# Mutating a minibinder against an HTH arsR-type domain-containing protein

The target is an HTH arsR-type domain-containing protein.

Target sequence: MSRPLYQLKAEFFKTLGHPARIRVLELLSQREHAVAEMLPEVGIEATNLSQHLALLRRAGLVATRKEGSNVYYSLTSPQVAELLAVARAILTGVLSGQVELLEDLRTAASSVVATGQATDMPDSASGGH

Starting binder sequence: QRRGGPFSEEEFAAALSELAPEYRRLKAERGSVSMEEFEALARSVTDDEEDIAGFIDFWAIEQ

Predicted complex (target, then binder):
Amino acid sequence: MSRPLYQLKAEFFKTLGHPARIRVLELLSQREHAVAEMLPEVGIEATNLSQHLALLRRAGLVATRKEGSNVYYSLTSPQVAELLAVARAILTGVLSGQVELLEDLRTAASSVVATGQATDMPDSASGGH
Amino acid sequence: QRRGGPFSEEEFAAALSELAPEYRRLKAERGSVSMEEFEALARSVTDDEEDIAGFIDFWAIEQ
């Protein structure tokens, strides 16, 4: 029986929800990679990389081919690369907003500090209203 | 020890942590371990083809 799409989406995002798996997908968005080639780029232990690749393969996000003693990985769909680009755009917006909020709080803290005659102006909000 | 698959994430990690030292010992003794030899070792741990493919990834990294 088919499951509701929102549950499948949740599982899909859980599969993406690890830094190593994101890094693998980023590398594969550029081109096909041998497994051994990915190891230094992801920067984790070999056993952990194997585990993450297995999860991505079972989720249908990556495919393999064997060539001699090498195993090569590629994305199953270019839409995975598009999804990562969208995620980057969203995060850029979120992080930009956080920088703006922190600047607003720092400005408010500086106003309070000026009236309180602070002798030090640390970057952290030390004199908040 | 043979286990029915597919492994959970934790079971796969545990199985690989047992398999990796055995592979490294064999490699040190023999100089190399072919994909076919390693696959036989992996099949002693599981009969699930997806788990075996994941163990082959480890072999491809470590060879």

All structures and binding changes here are computed predictions, not measurements.

## Round 1

The outcome of M to Y at position 35 with F to T at position 58 is a large loss of predicted binding. In the starting design, binder M35 rests against target K66, while binder F58 covers target A46 and T47 and shares a backbone hydrogen bond with target S50. The variant cannot be placed reliably. Threonine may be too small to replace the ring, but either mutation could be responsible. The starting design remains the incumbent.

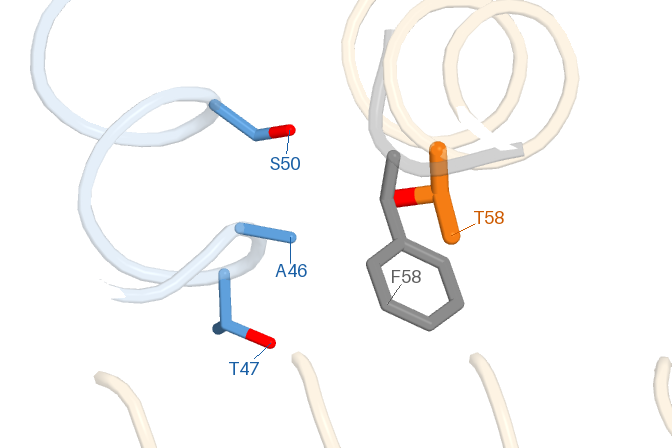
F to T at position 58, with the old side chain gray, the new one orange, and target A46, T47 and S50 blue. The close-ups each come from a single predicted structure, whose polar contacts are dashed; the text goes by what most predictions agree on, which may be fewer bonds.

## Round 2

Per the model, binding after E to Y at position 50 and Q to T at position 63 moves downward from the incumbent. Binder E50, on helix 3, forms a salt bridge with target R57, and the binder's terminal Q63 hydrogen-bonds to target S69. Tyrosine removes the charge and threonine shortens the reach. Either could matter, and the variant's binding geometry is uncertain.

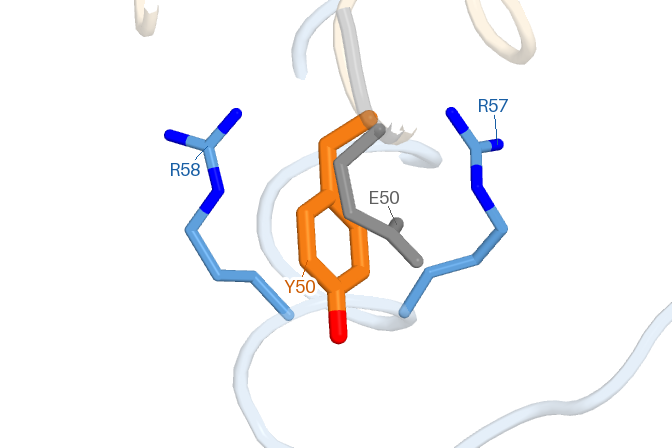
E to Y at position 50, beside target R57 and R58.

## Round 3

With I to V at position 56, predicted affinity roughly matches the incumbent's. Both side chains only graze target V71, which may be why losing one carbon matters little. Elsewhere, binder E39 gains a salt bridge to target K66, and binder Q63 loses its hydrogen bond to the backbone of target S69. The mutation is not kept.

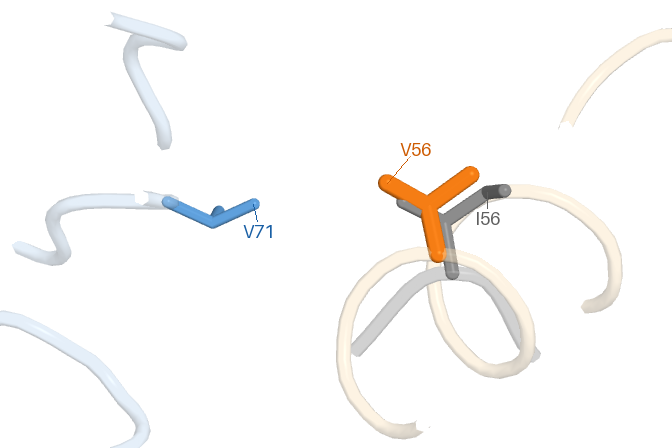
I to V at position 56, near target V71.

## Round 4

The outcome of A to F at position 60 with Q to H at position 63 is a predicted loss of binding. Binder A60, on helix 3, touches target V71, and binder Q63 hydrogen-bonds to target S69. A phenyl ring might crowd the first site, or histidine might fit the second poorly, but there is no dependable pose to distinguish these readings. The incumbent stays.

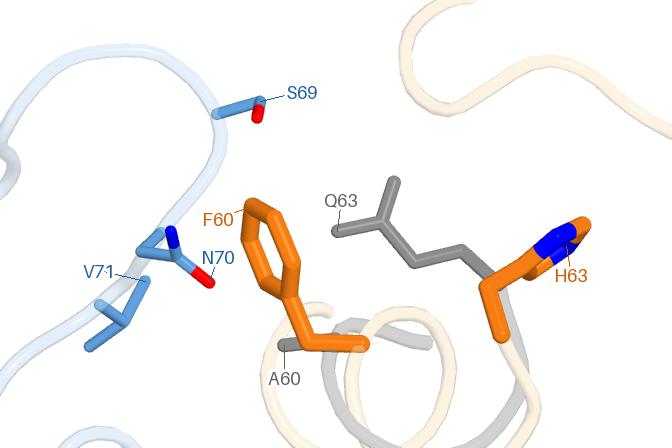
A to F at position 60 and Q to H at position 63, with target S69, N70 and V71.

## Round 5

Per the model, Q to L at position 63 alone moves binding below the incumbent's. Leucine has no polar group to take over glutamine's hydrogen bonds to the side chain and backbone of target S69. That is a plausible cause, although the variant's own contacts are unresolved.

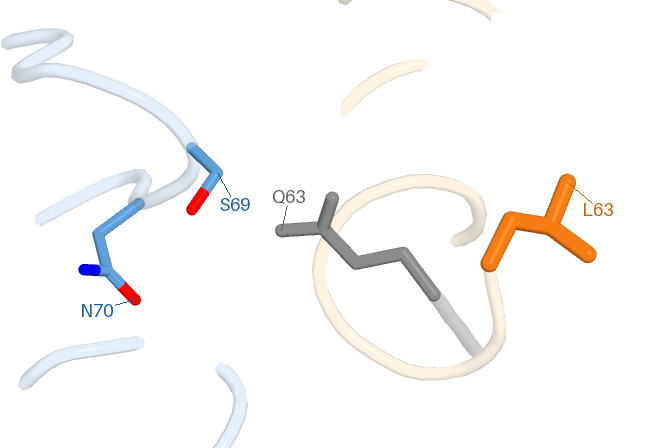
Q to L at position 63, beside target S69 and N70.

## Round 6

The variant carries Q to E at position 63; predicted affinity decreases relative to the incumbent. Binder E63 holds no stable contact with the target, so both hydrogen bonds to target S69 are gone. Glutamate has nearly glutamine's shape, but its charged side chain cannot donate a hydrogen bond. Together with the leucine result, this suggests that the amide matters in this design.

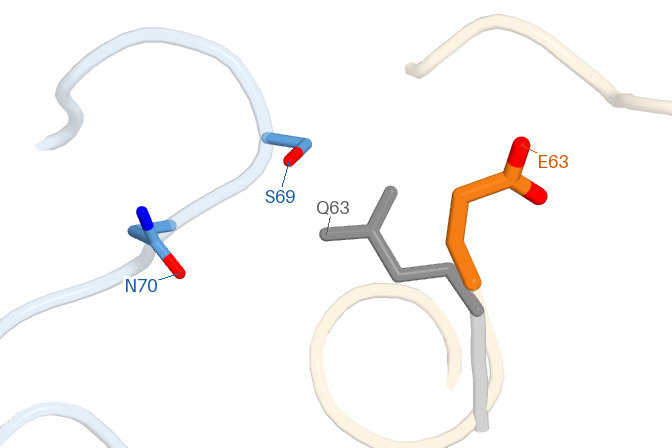
Q to E at position 63, beside target S69 and N70.

## Round 7

The outcome of I to M at position 56 with A to L at position 60 is a gain in predicted binding. Binder L60 reaches target V35 as well as V71, whereas binder M56 makes no lasting contact. Binder F12 and A13 pick up target A54 and Q51, respectively, while some contacts with target K66 and S69 disappear. Leucine covering two nonpolar valines is a reasonable explanation, though neither mutation is tested alone. Both enter the incumbent.

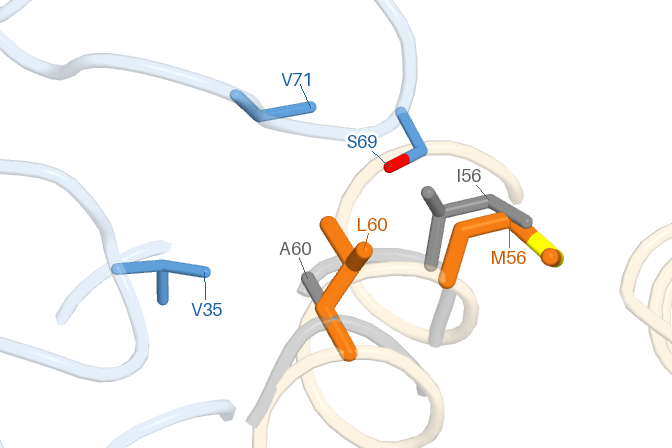
A to L at position 60 and I to M at position 56, with target V35, S69 and V71.

## Round 8

Per the model, binding after F to T at position 12 falls far below the incumbent's. Binder F12 extends from helix 1 to lie against target Q51 and A54. With threonine there, no convincing complex emerges. A small polar side chain probably cannot cover the same surface, and the ring may also support the binder's fold.

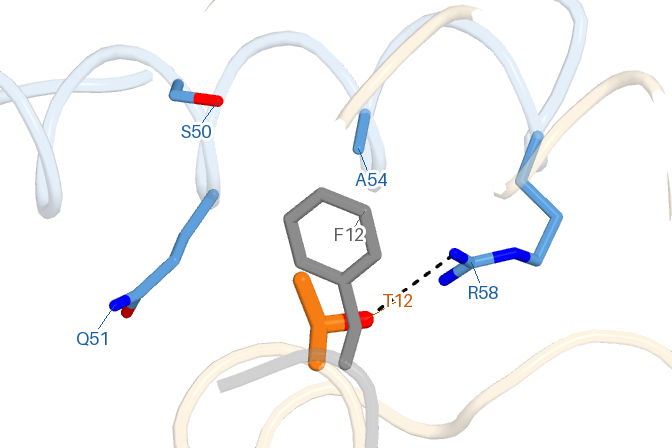
F to T at position 12, with target S50, Q51, A54 and R58.

## Round 9

With I to M at position 61, predicted affinity increases greatly, and the variant becomes the incumbent. Near the end of helix 3, binder M61 keeps isoleucine's contacts with target V35, L39, A46 and L49 and adds target S50. Its longer, unbranched chain likely settles more fully into this hydrophobic pocket. The gain comes even though binder E62 now sits near the like-charged target E45.

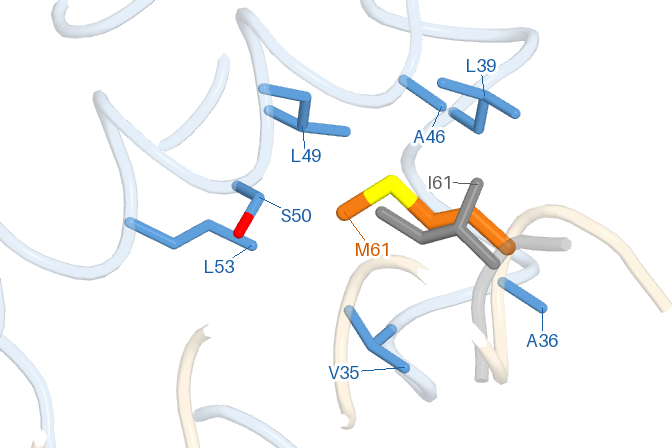
I to M at position 61, among target V35, L39, A46, L49 and S50.

## Round 10

The outcome of E to V at position 50 is a large predicted loss against the incumbent. Binder V50 retains the backbone hydrogen bond to target R57 but cannot form the salt bridge. Its neighbour, binder D51, also loses its bridge to target R58. Backbone contact alone appears insufficient beside these two positive charges.

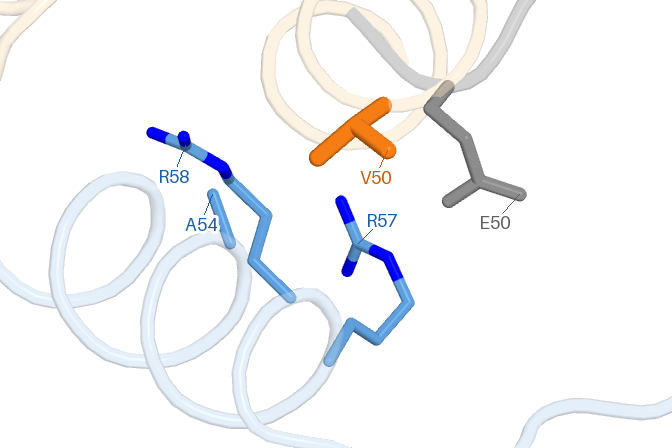
E to V at position 50, with target A54, R57 and R58.

## Round 11

Per the model, E to R at position 50 with G to S at position 54 sends binding sharply downward from the incumbent. Arginine puts a positive charge where binder E50 pairs with target R57. Serine adds a side chain where binder G54 comes close enough for a backbone hydrogen bond to target S50. Repulsion and crowding are both possible, but the variant has no trustworthy placement.

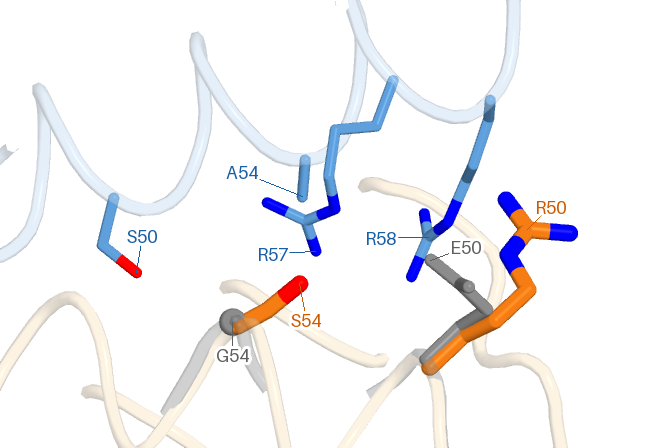
E to R at position 50 and G to S at position 54, laid onto the incumbent's pose near target S50, R57 and R58.

## Round 12

The variant carries A to L at position 13 and M to I at position 61; predicted affinity is far lower than the incumbent's. Binder L13 adds target T47 to its contact with target Q51, and binder E9 gains contacts that include a salt bridge to target R21. Binder I61, however, no longer reaches target S50. Undoing round 9 probably accounts for much of the loss, though L13 is not tested separately. New contacts need not mean a better design.

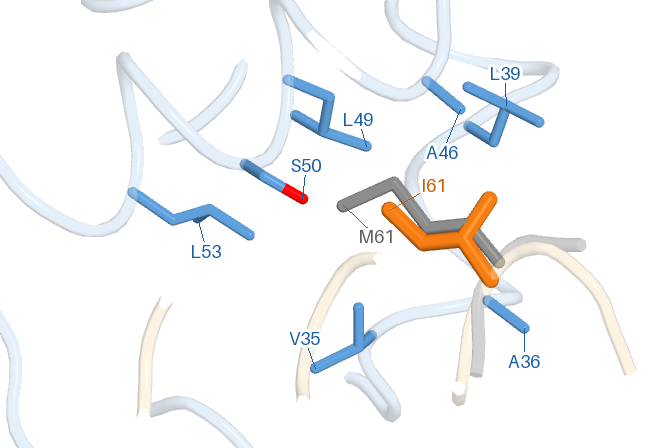
M to I at position 61, among target V35, L39, A46, L49 and S50.

## Round 13

The outcome of D to R at position 51 is a steep loss of predicted binding, so the incumbent stands. Binder D51, on helix 3, forms a salt bridge with target R58. Reversing the charge presumably turns attraction into repulsion, though the new arrangement is too uncertain to inspect.

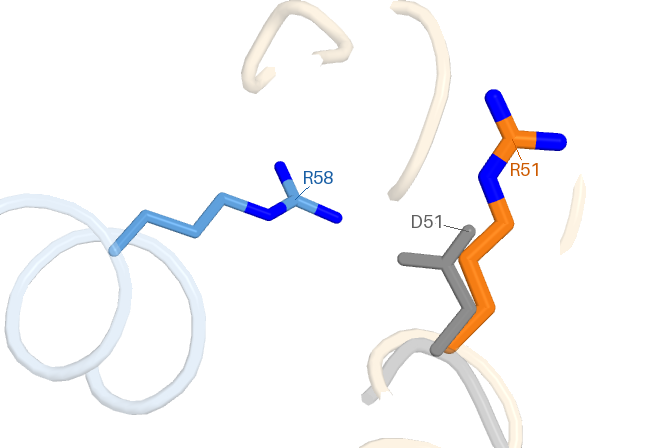
D to R at position 51, laid onto the incumbent's pose beside target R58.

## Round 14

Per the model, binding after F to M at position 7 and E to L at position 9 moves upward. Binder position 7, in a loop, keeps its backbone hydrogen bond to target R58. On helix 1, binder L9 meets target A54, L55 and R58, where glutamate meets only L55. Leucine plausibly suits these nonpolar residues and the arginine's carbon stem, but M7 may contribute too. Both mutations join the incumbent.

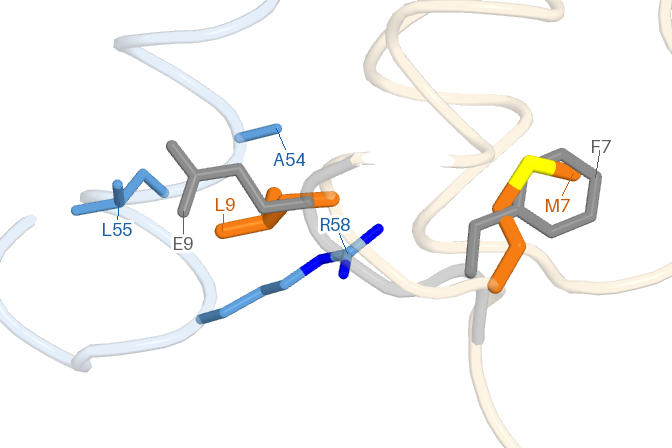
E to L at position 9 and F to M at position 7, with target A54, L55 and R58.

## Round 15

With E to W at position 50 and M to Y at position 61, predicted affinity drops far below the incumbent's. Binder E50 by now bridges both target R57 and R58, which neutral tryptophan cannot do. Tyrosine brings a rigid ring and a hydroxyl to the pocket that binder M61 occupies. The model settles on no clear pose, and the two effects cannot be separated.

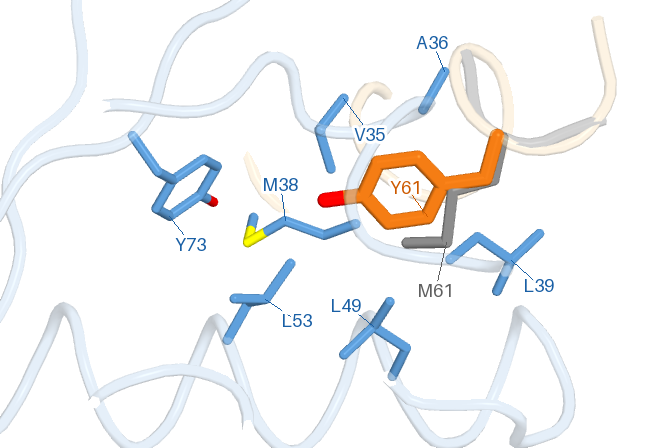
M to Y at position 61, laid onto the incumbent's pose near target V35, L39, L49 and L53.

## Round 16

The outcome of D to R at position 57 is a large predicted loss relative to the incumbent. Binder D57, on helix 3, sits against target V35 and Y73, hydrogen-bonds to that tyrosine and forms a salt bridge with target R57. A long, positive side chain probably conflicts in both size and charge, although the variant cannot be positioned with confidence.

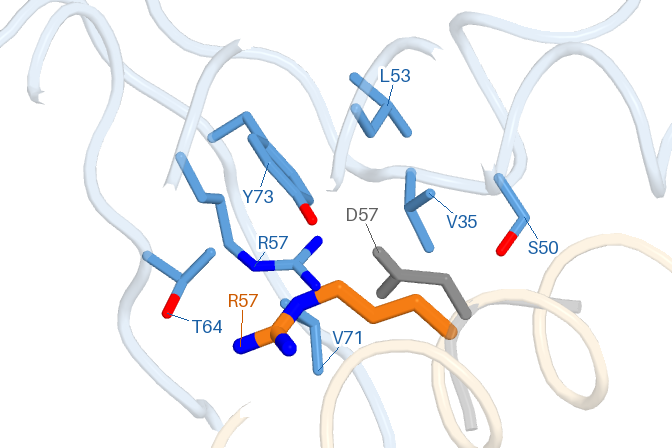
D to R at binder position 57, laid onto the incumbent's pose near target V35, R57 and Y73.

## Round 17

Per the model, binding after E to N at position 50 moves downward from the incumbent. Binder N50 keeps the backbone hydrogen bond to target R57 and adds one from its side chain, but the salt bridges to target R57 and R58 vanish. A neutral polar group seems only a partial substitute for the negative charge.

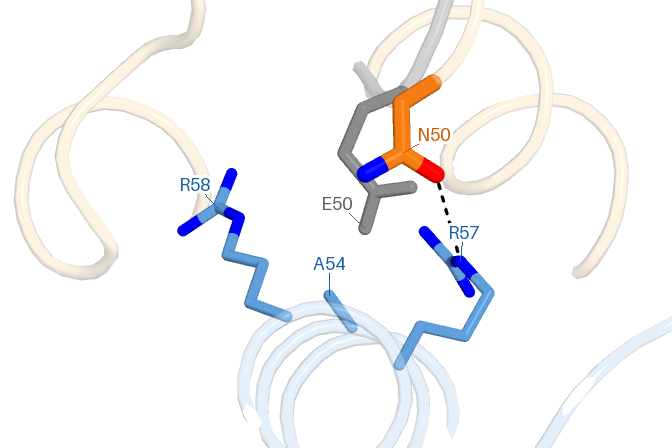
E to N at position 50, with target A54, R57 and R58.

## Round 18

The variant carries F to W at position 58 and M to Y at position 61; predicted affinity decreases greatly relative to the incumbent. Binder F58 lies on target A46 and T47, one helical turn from binder M61 in its pocket. Enlarging both may overfill this face of helix 3, but no reliable structure shows whether either one clashes.

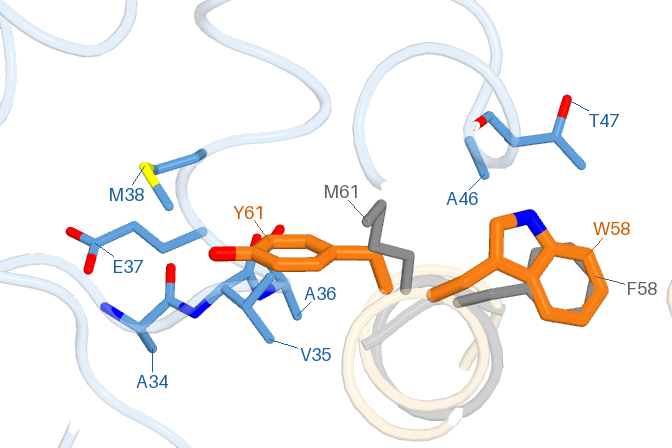
M to Y at position 61 and F to W at position 58, laid onto the incumbent's pose near target V35, A36, A46 and T47.

## Round 19

The outcome of L to W at position 9 is a loss of predicted binding, leaving the incumbent in place. Binder W9 still touches target L55 and gains a hydrogen bond to the backbone of target Q51, but gives up target A54 and R58. Binder A13 and S17 also gain hydrogen bonds to target Q51, while binder E50 loses its bonds to target R57. The bulky ring may shift the binder at the expense of that charge pair.

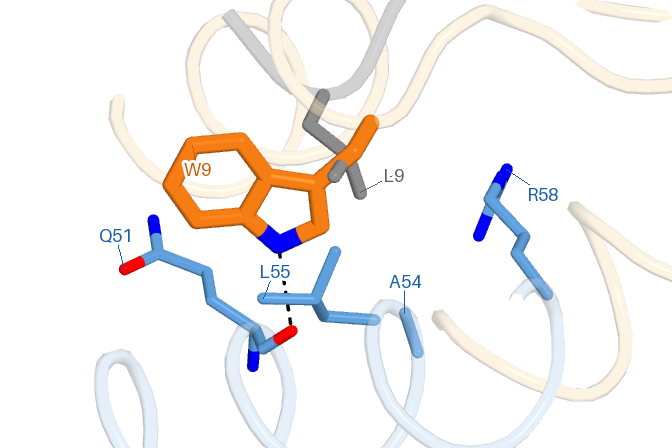
L to W at position 9, with target Q51, A54, L55 and R58.

## What the predictions favor

The best design is the incumbent from round 14, with a confidently modelled interface and far better predicted binding than the start. It carries F to M at position 7, E to L at position 9, I to M at position 56, A to L at position 60 and I to M at position 61.

Final binder sequence: QRRGGPMSLEEFAAALSELAPEYRRLKAERGSVSMEEFEALARSVTDDEEDIAGFMDFWLMEQ

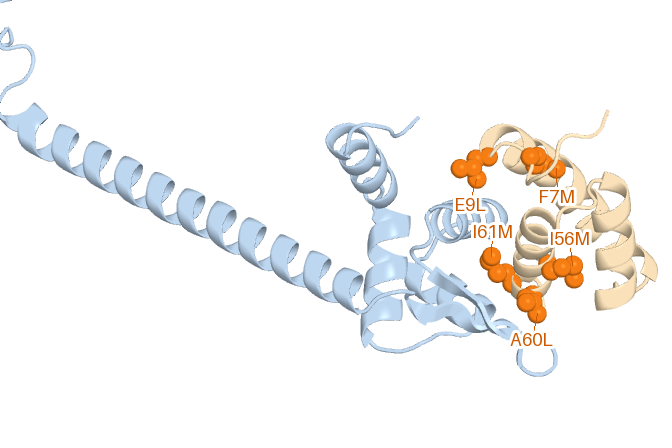
The final complex, with the target pale blue, the binder pale orange and side chains that differ from the start as orange spheres.

The predictions favor flexible, nonpolar side chains around target V35. The clearest case is binder M61, in the pocket completed by target L39, A46 and L49. Binder L60 beside it and L9 against target A54 and L55 also appear favorable, though each arrives with a second mutation. Phenylalanine is worth keeping at binder position 12 and, less certainly, at 58.

They also favor acids facing target R57 and R58: binder E50, D51 and D57. Glutamine is preferred at binder position 63 in the starting design, although it is not among the final contacts.

The changes to avoid are neutralizing binder position 50, reversing those acidic charges, shrinking position 12 to threonine and placing tryptophan at position 9. Aromatic rings at binder positions 60 and 61 also fare poorly in the predictions, but are tried only alongside other mutations.